# Editing a minibinder against 4-carboxymuconolactone decarboxylase

The target is 4-carboxymuconolactone decarboxylase from Alphaproteobacteria.

Target sequence: MTDRLETGRAILRQTMGDEYYEARASGRNDFNGHYRDLIDGYCFGEGWAGGPLTPRDCSLLVITMLATTGRVPELRAHLRGALNNGCTPEEIRHAMTMVGIYAGIPAGVEGFRSAEIVLAEID

Starting binder: MSRPKIEHILYKLALKMVHAENLARQRGEGPGAGIRSLTDEELRFLRENVTDEEVEQAIRDVERELW

Predicted complex (target, then binder):
């Protein structure tokens, strides 16, 4: 028996938080359900769970990719996830700095703006 | 109140509203459960700090990311 789907859902809940998880789950329907199971099992249950990188490390990779591609709502969700997975504000700042260097200044600026919004929750 | 803090609170309220709308839709109910799920204090926050357009955009952003 594979528990990849169950493992992925646990990682998703831990990374993104209970409120996010429940709101996302409530949007499941017949059209999107199979693809959501693929996300939960493959992205989280194999991608996040399956390699030597920890969920913390994966969060850092994911926020750099989302900032680089300009996917701001997803970036902000995953910035919250990075904090939940143990990334520090200083590590997030460093990651967004690297985005600005390698993906261009505007992407780095958006990374910083998004991080400021998310980090305001801590203060 | 700082703008980043306003945007954080707006996000949490958008999440709450989307959740309520989805649950209502599962019950076969029409729209409106989202706004009705907010307390008077939360509604006042929206009226005082953000535009209707900003609320609608926050809802769309949450709906997009909750895949």
């Amino acid at each position: 028996m594979t528990d990849r789907l169950e493992t992925g859902r646990a990682i998703l809940r831990q990374t993104m938080g209970d409120e996010y998880y429940e709101a996302r789950a409530s949007g499941r329907n017949d059209f999107n359900g199979h693809y959501r199971d693929l996300i939960d099992g493959y992205c989280f249950g194999e991608g996040w769970a399956g390699g030597p990188l920890t969920p913390r490390d994966c969060s850092l990779l994911v926020i750099t990719m989302l900032a680089t591609t300009g996917r701001v709502p997803e970036l902000r969700a995953h910035l919250r996830g990075a904090l939940n997975n143990g990334c520090t504000p200083e590590e997030i700042r460093h990651a967004m700095t690297m985005v600005g260097i390698y993906a261009g200044i505007p992407a780095g600026v958006e990374g910083f703006r998004s991080a400021e919004i998310v980090l305001a929750e801590i203060d | 109140m700082s703008r980043p803090k306003i945007e954080h609170i707006l996000y949490k309220l958008a999440l709450k509203m989307v959740h309520a709308e989805n649950l209502a839709r599962q019950r076969g109910e029409g729209p409106g459960a989202g706004i009705r799920s907010l307390t008077d204090e939360e509604l006042r926050f929206l009226r005082e700090n953000v535009t209707d357009e900003e609320v609608e955009q926050a809802i769309r952003d949450v709906e997009r990311e909750l895949w």

All structures and effects on binding described here are computed predictions, not laboratory measurements.

## H19F and L23M

Binder H19 rests against target E22 and A23, and binder L23 against target S26. What happens with H19F and L23M?

Result: The pair is predicted to be neutral, and the starting design remains the parent. F19 additionally reaches target S26, which M23 only grazes, so the changes may offset each other.

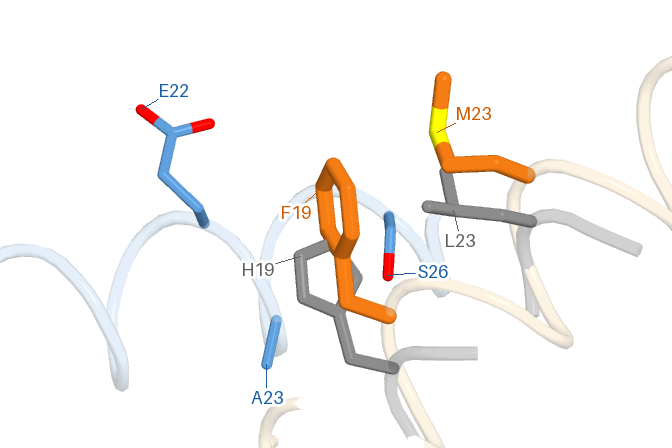
H19F and L23M beside target E22, A23 and S26, with old side chains gray, new ones orange and target residues blue. Each close-up shows one of several predicted models, with close polar atoms joined by dashes; a bond that most other predictions lack is treated as absent in the text.

## L23D and L66Y

Binder L23 touches target S26, while loop residue L66 nestles against target Y20, A23 and R24, its backbone hydrogen-bonding to R36. How do L23D and L66Y fare?

Result: The variant is predicted to bind far worse and is dropped. It cannot be placed reliably on the target, so contacts offer no explanation.

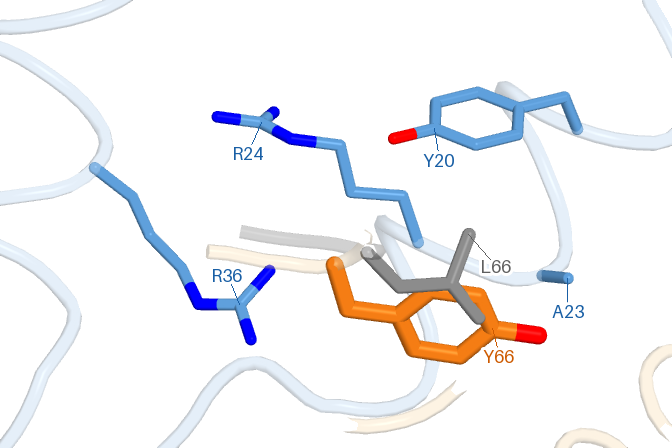
L66Y with target Y20, A23, R24 and R36.

## P4Y and N22K

In the binder's first helix, P4 touches target I117, and N22 lies against target S26 and G27, hydrogen-bonding to the serine. What do P4Y and N22K do?

Result: They are expected to hurt greatly, and the parent stays. Both add bulk, but with the binder's position uncertain, the cause is unclear.

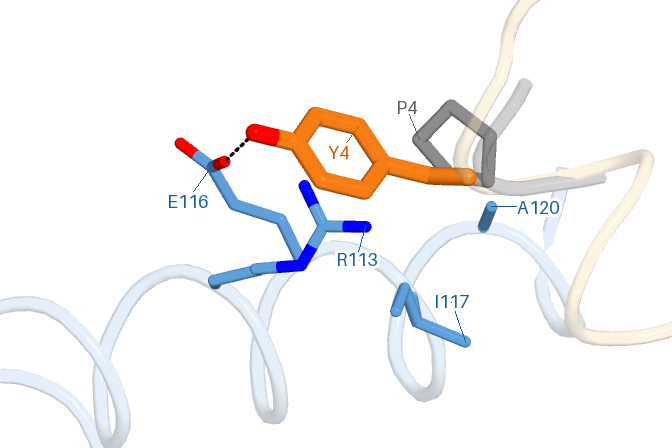
P4Y with target R113, E116, I117 and A120.

## E7F and E65R

Binder E7 forms a salt bridge with target R76 and touches I117. E65, in the fourth helix, meets target Y20 and P73, its backbone hydrogen-bonding to Y20. What follows from E7F and E65R?

Result: The predicted effect is neutral, and neither edit is kept. F7 makes no lasting contact, while R65 leaves target Y20 and pairs with E74. One salt bridge may compensate for the other.

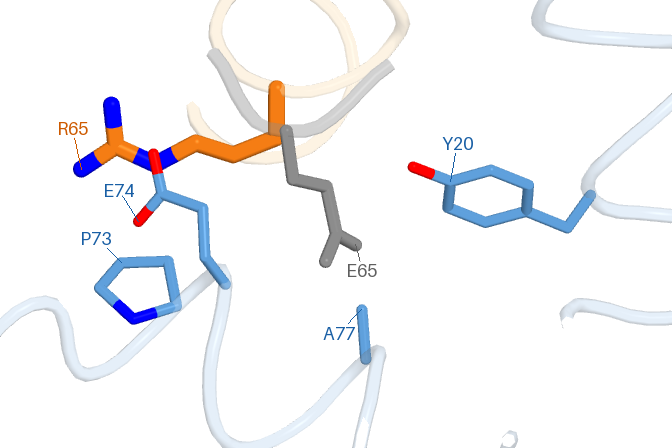
E65R with target Y20, P73, E74 and A77.

## H8N and H19R

On the first helix, H8 hydrogen-bonds to target E121, and H19 leans on target E22 and A23. What comes of H8N and H19R?

Result: This variant is predicted to bind better and becomes the parent. N8 hydrogen-bonds to target R80 and the I117 backbone while touching I117 and E121. R19 keeps the histidine's partners. Asparagine's amide, both a donor and an acceptor, plausibly explains the gain, although R19 could contribute by placing positive charge near target E22.

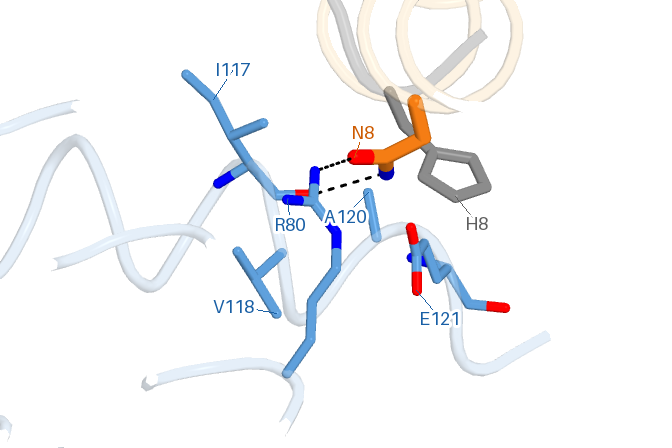
H8N with target R80, I117, V118, A120 and E121.

## N22R and L23V

Binder N22 and L23 both touch target S26, the asparagine also hydrogen-bonding to it. How does the complex respond to N22R and L23V?

Result: The edits are predicted to destabilize it severely and are discarded. No dependable arrangement emerges, though a long, positive side chain at 22 again accompanies a large loss.

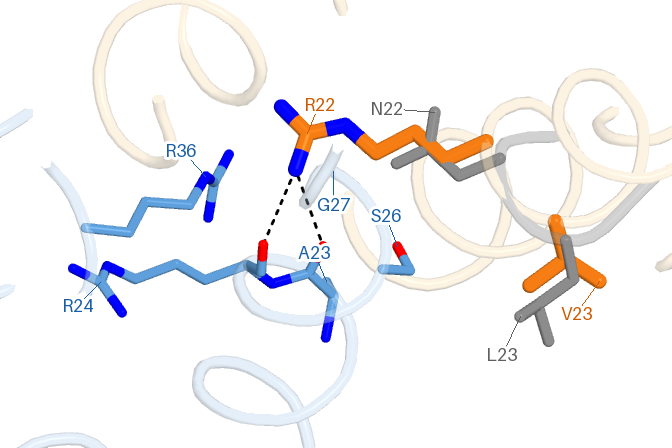
N22R and L23V with target A23, R24, S26, G27 and R36.

## Q26N and E65L

Binder Q26 hydrogen-bonds to the backbone of target S26, and in this parent E65 touches only target P73. What should we expect from Q26N and E65L?

Result: The pair is predicted to be strongly beneficial and is carried forward. N26 preserves the hydrogen bond, while L65 settles against target Y20, E74 and A77. Leucine probably suits the nonpolar ring and methyl group there, and it removes a negative charge near target E74. The edits arrive together, however, so credit is uncertain.

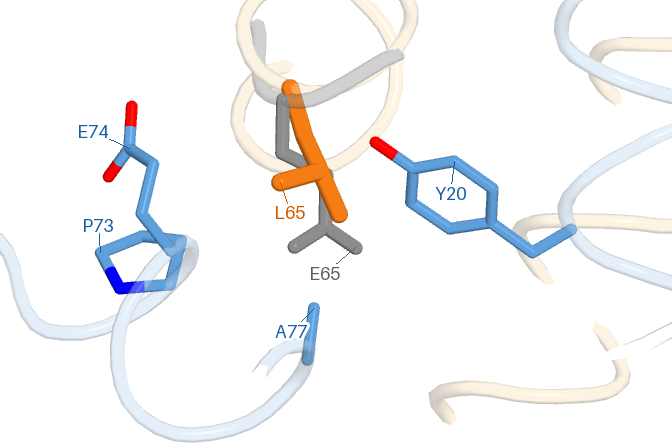
E65L with target Y20, P73, E74 and A77.

## R44E and E53A

Binder R44, in the third helix, and E53, in the fourth, have no consistent target partners. Do R44E and E53A change anything?

Result: They are predicted to be neutral and are not retained. Neither new residue engages the target, which likely explains the indifference.

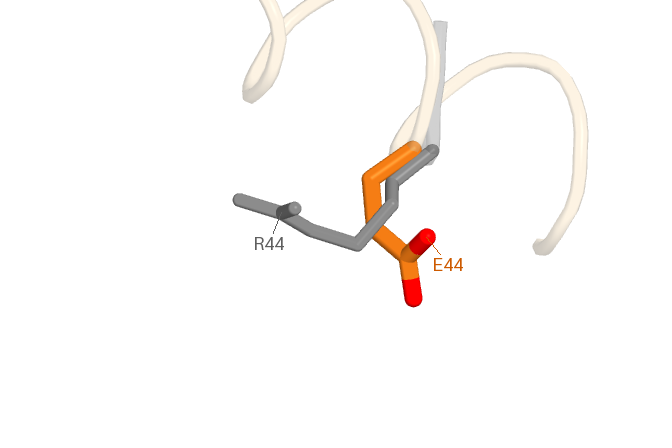
R44E, with no target residue near enough to draw.

## K12E and L66V

Binder K12 forms a salt bridge with target E19, and L66 sits against target Y20, A23 and R24. What about K12E with L66V?

Result: These edits are expected to hurt, so the parent stands. E12 now lies near the negative target residues E19 and E121. V66 keeps leucine's packing partners, but its backbone hydrogen bond moves from target R36 to R24, and binder L15 loses target A23. Charge repulsion is a likely cause, though the shorter valine may share responsibility.

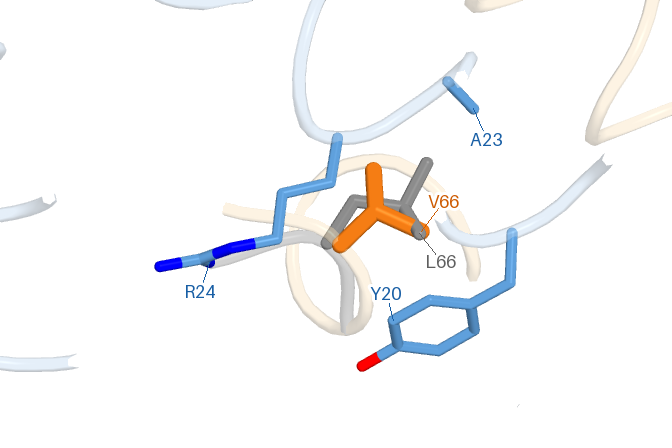
L66V with target Y20, A23 and R24.

## N8M and D61M

Binder N8 links target R80 and the I117 backbone, while D61, in the fourth helix, touches target P73. Where do N8M and D61M lead?

Result: The variant is predicted to bind worse and is set aside. M61 still meets target P73, but M8 touches only target E121. Binder P4 shifts from target I117 to A120, and binder E7 loses target R76 and I117. Methionine cannot reproduce the amide's hydrogen bonds, and a new one from binder K5 to the target D123 backbone apparently fails to compensate.

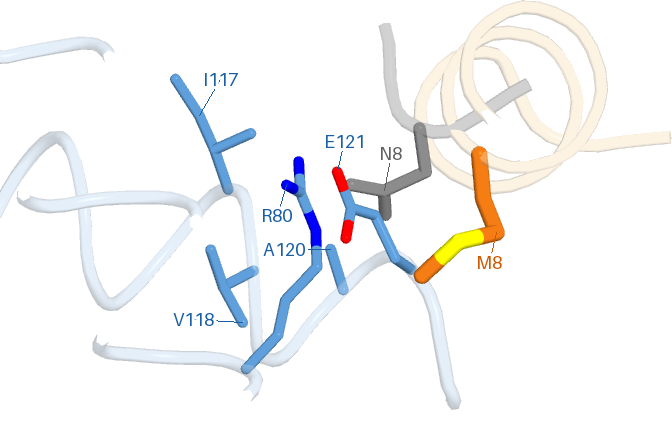
N8M with target R80, I117, V118, A120 and E121.

## Y11H and L65I

Y11, in the first helix, lies against target R80, and binder L65 against target Y20, E74 and A77. How do Y11H and L65I compare?

Result: Predicted binding is about the same, leaving the parent in place. H11 stays against target R80 and adds a hydrogen bond. I65 touches target Y20, P73 and E74, its backbone bonding to Y20. Preserving a ring at 11 and a branched hydrocarbon at 65 may be sufficient.

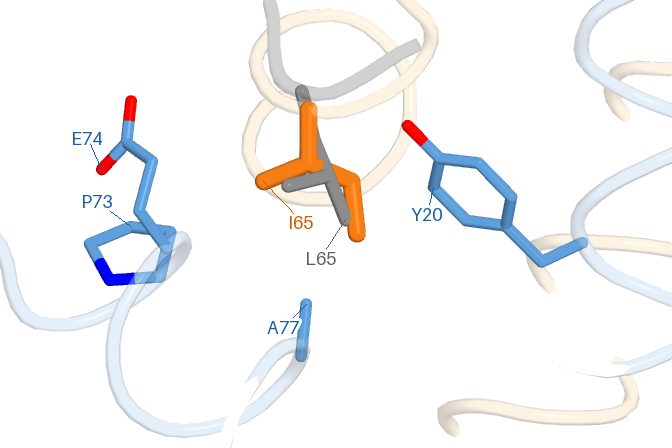
L65I with target Y20, P73, E74 and A77.

## K12A and L15K

Binder K12 pairs with target E19, and L15, one turn along, covers target E19, Y20 and A23. What if K12A and L15K move the lysine down the helix?

Result: The move is predicted to be highly deleterious and is rejected. Without a trustworthy bound structure, the removed salt bridge and the lost hydrophobic side chain both remain suspects.

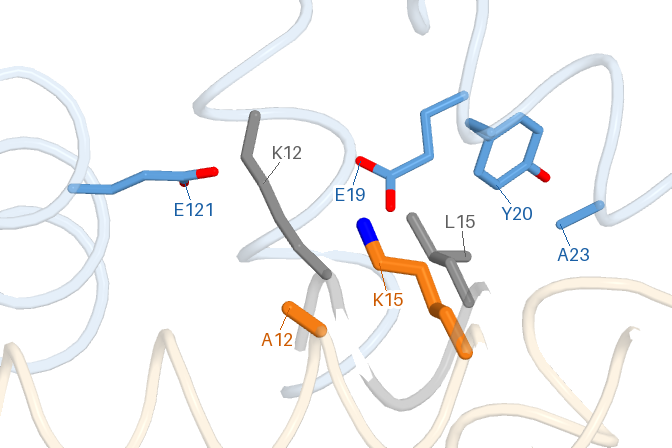
L15K and K12A with target E19, Y20, A23 and E121.

## N22K and L66H

Binder N22 hydrogen-bonds to target S26, and L66 occupies the target patch of Y20, A23 and R24. What is the effect of N22K and L66H?

Result: They are predicted to destabilize the complex greatly, and neither is adopted. K22 touches target S26 and G27 without the hydrogen bond, while H66 merely brushes target R24 and R36. Either loss could matter, and the flat, polar histidine seems a poor substitute for leucine.

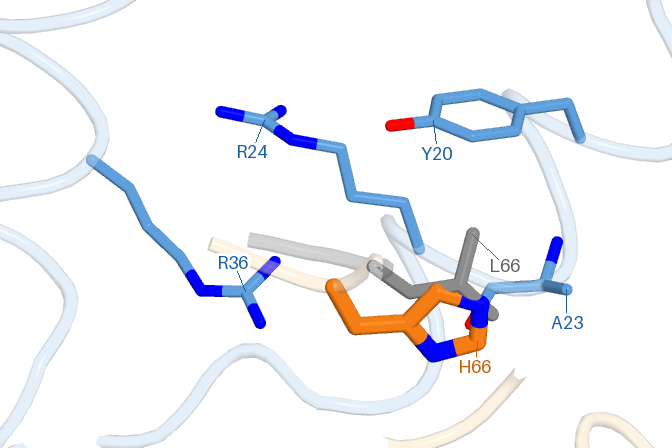
L66H with target Y20, A23, R24 and R36.

## L15K and L66V

Binder L15 and L66 both contact target Y20 and A23. What happens when L15K and L66V come together?

Result: Far worse binding is predicted, and the parent is retained. V66 stays on its patch without a backbone hydrogen bond. K15 keeps only target E19 and approaches the positive target R80, which binder Y11 no longer touches. The earlier L66V variant suffers less, suggesting that lysine at 15 adds a penalty through repulsion and lost packing.

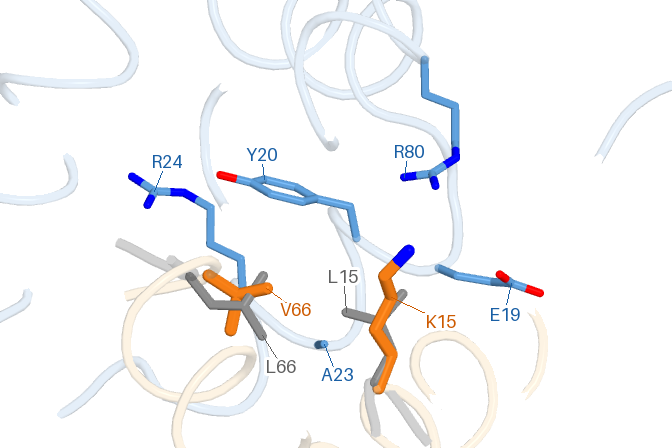
L66V and L15K with target E19, Y20, A23, R24 and R80.

## K5R and Y11L

Binder K5 skims target A120, while Y11 rests on target R80. How do K5R and Y11L turn out?

Result: The pair is expected to hurt badly and is dropped. R5 scarcely reaches target D123, and L11 has little contact with target R80. Since the histidine variant is tolerated, a flat ring against the arginine may be what matters, although K5R is not tested separately.

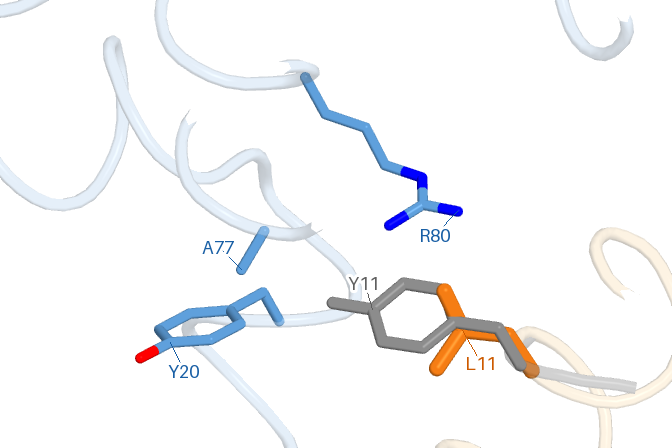
Y11L with target Y20, A77 and R80.

## N8Q and V18A

Binder N8 hydrogen-bonds to target R80 and the I117 backbone, and V18 lightly touches target S26. What do N8Q and V18A bring?

Result: They are predicted to be strongly deleterious and are not kept. Q8 contacts only target E121, A18 has no stable partner, and binder E7 loses its salt bridge to target R76. Glutamine's extra carbon probably misplaces the amide, though trimming V18 may also cost something.

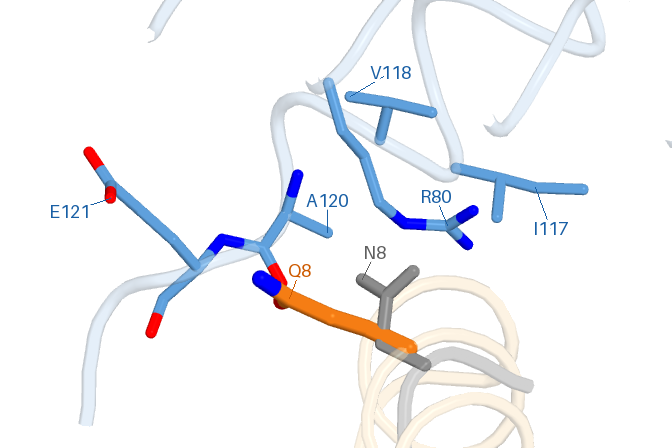
N8Q with target R80, I117, V118, A120 and E121.

## E7Q and N26Q

Binder E7 pairs with target R76 and touches I117, while N26 bonds to the target S26 backbone. What changes with E7Q and N26Q?

Result: The variant is predicted to be neutral, so the parent remains. Q7 keeps target I117 without the salt bridge, and Q26 keeps the hydrogen bond. Unless the edits cancel, that bridge is dispensable, and the earlier gain from Q26N with E65L comes mainly from the leucine.

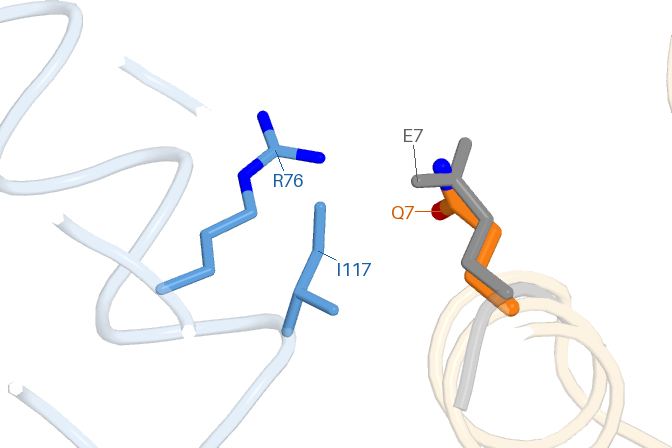
E7Q with target R76 and I117.

## The design with H8N, H19R, Q26N and E65L

The best design carries these four edits, has a confidently modelled interface and is predicted to bind far better than the start.

Final binder: MSRPKIENILYKLALKMVRAENLARNRGEGPGAGIRSLTDEELRFLRENVTDEEVEQAIRDVERLLW

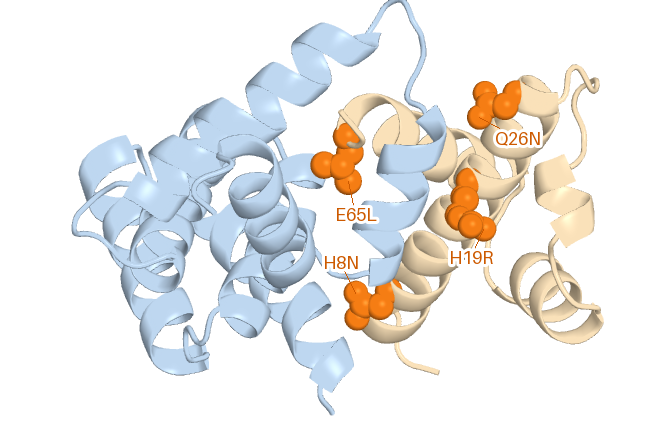
The final complex, with the target pale blue, the binder pale orange and side chains changed from the start as orange spheres.

## What does this target want from a binder?

The predictions favor hydrophobic side chains around target Y20: leucine at binder positions 15 and 66, and leucine or isoleucine at 65. Along the first helix, they favor asparagine at 8 to link target R80 and I117, a ring at 11 against target R80, lysine at 12 opposite target E19, and asparagine at 22 for target S26. Binder positions 7, 19 and 26 appear more permissive.

Because every variant pairs two edits, these preferences are inferences. The predictions disfavor longer side chains at 8, leucine at 11, removing the positive charge at 12, adding one at 15 or 22, and tyrosine, histidine or valine at 66.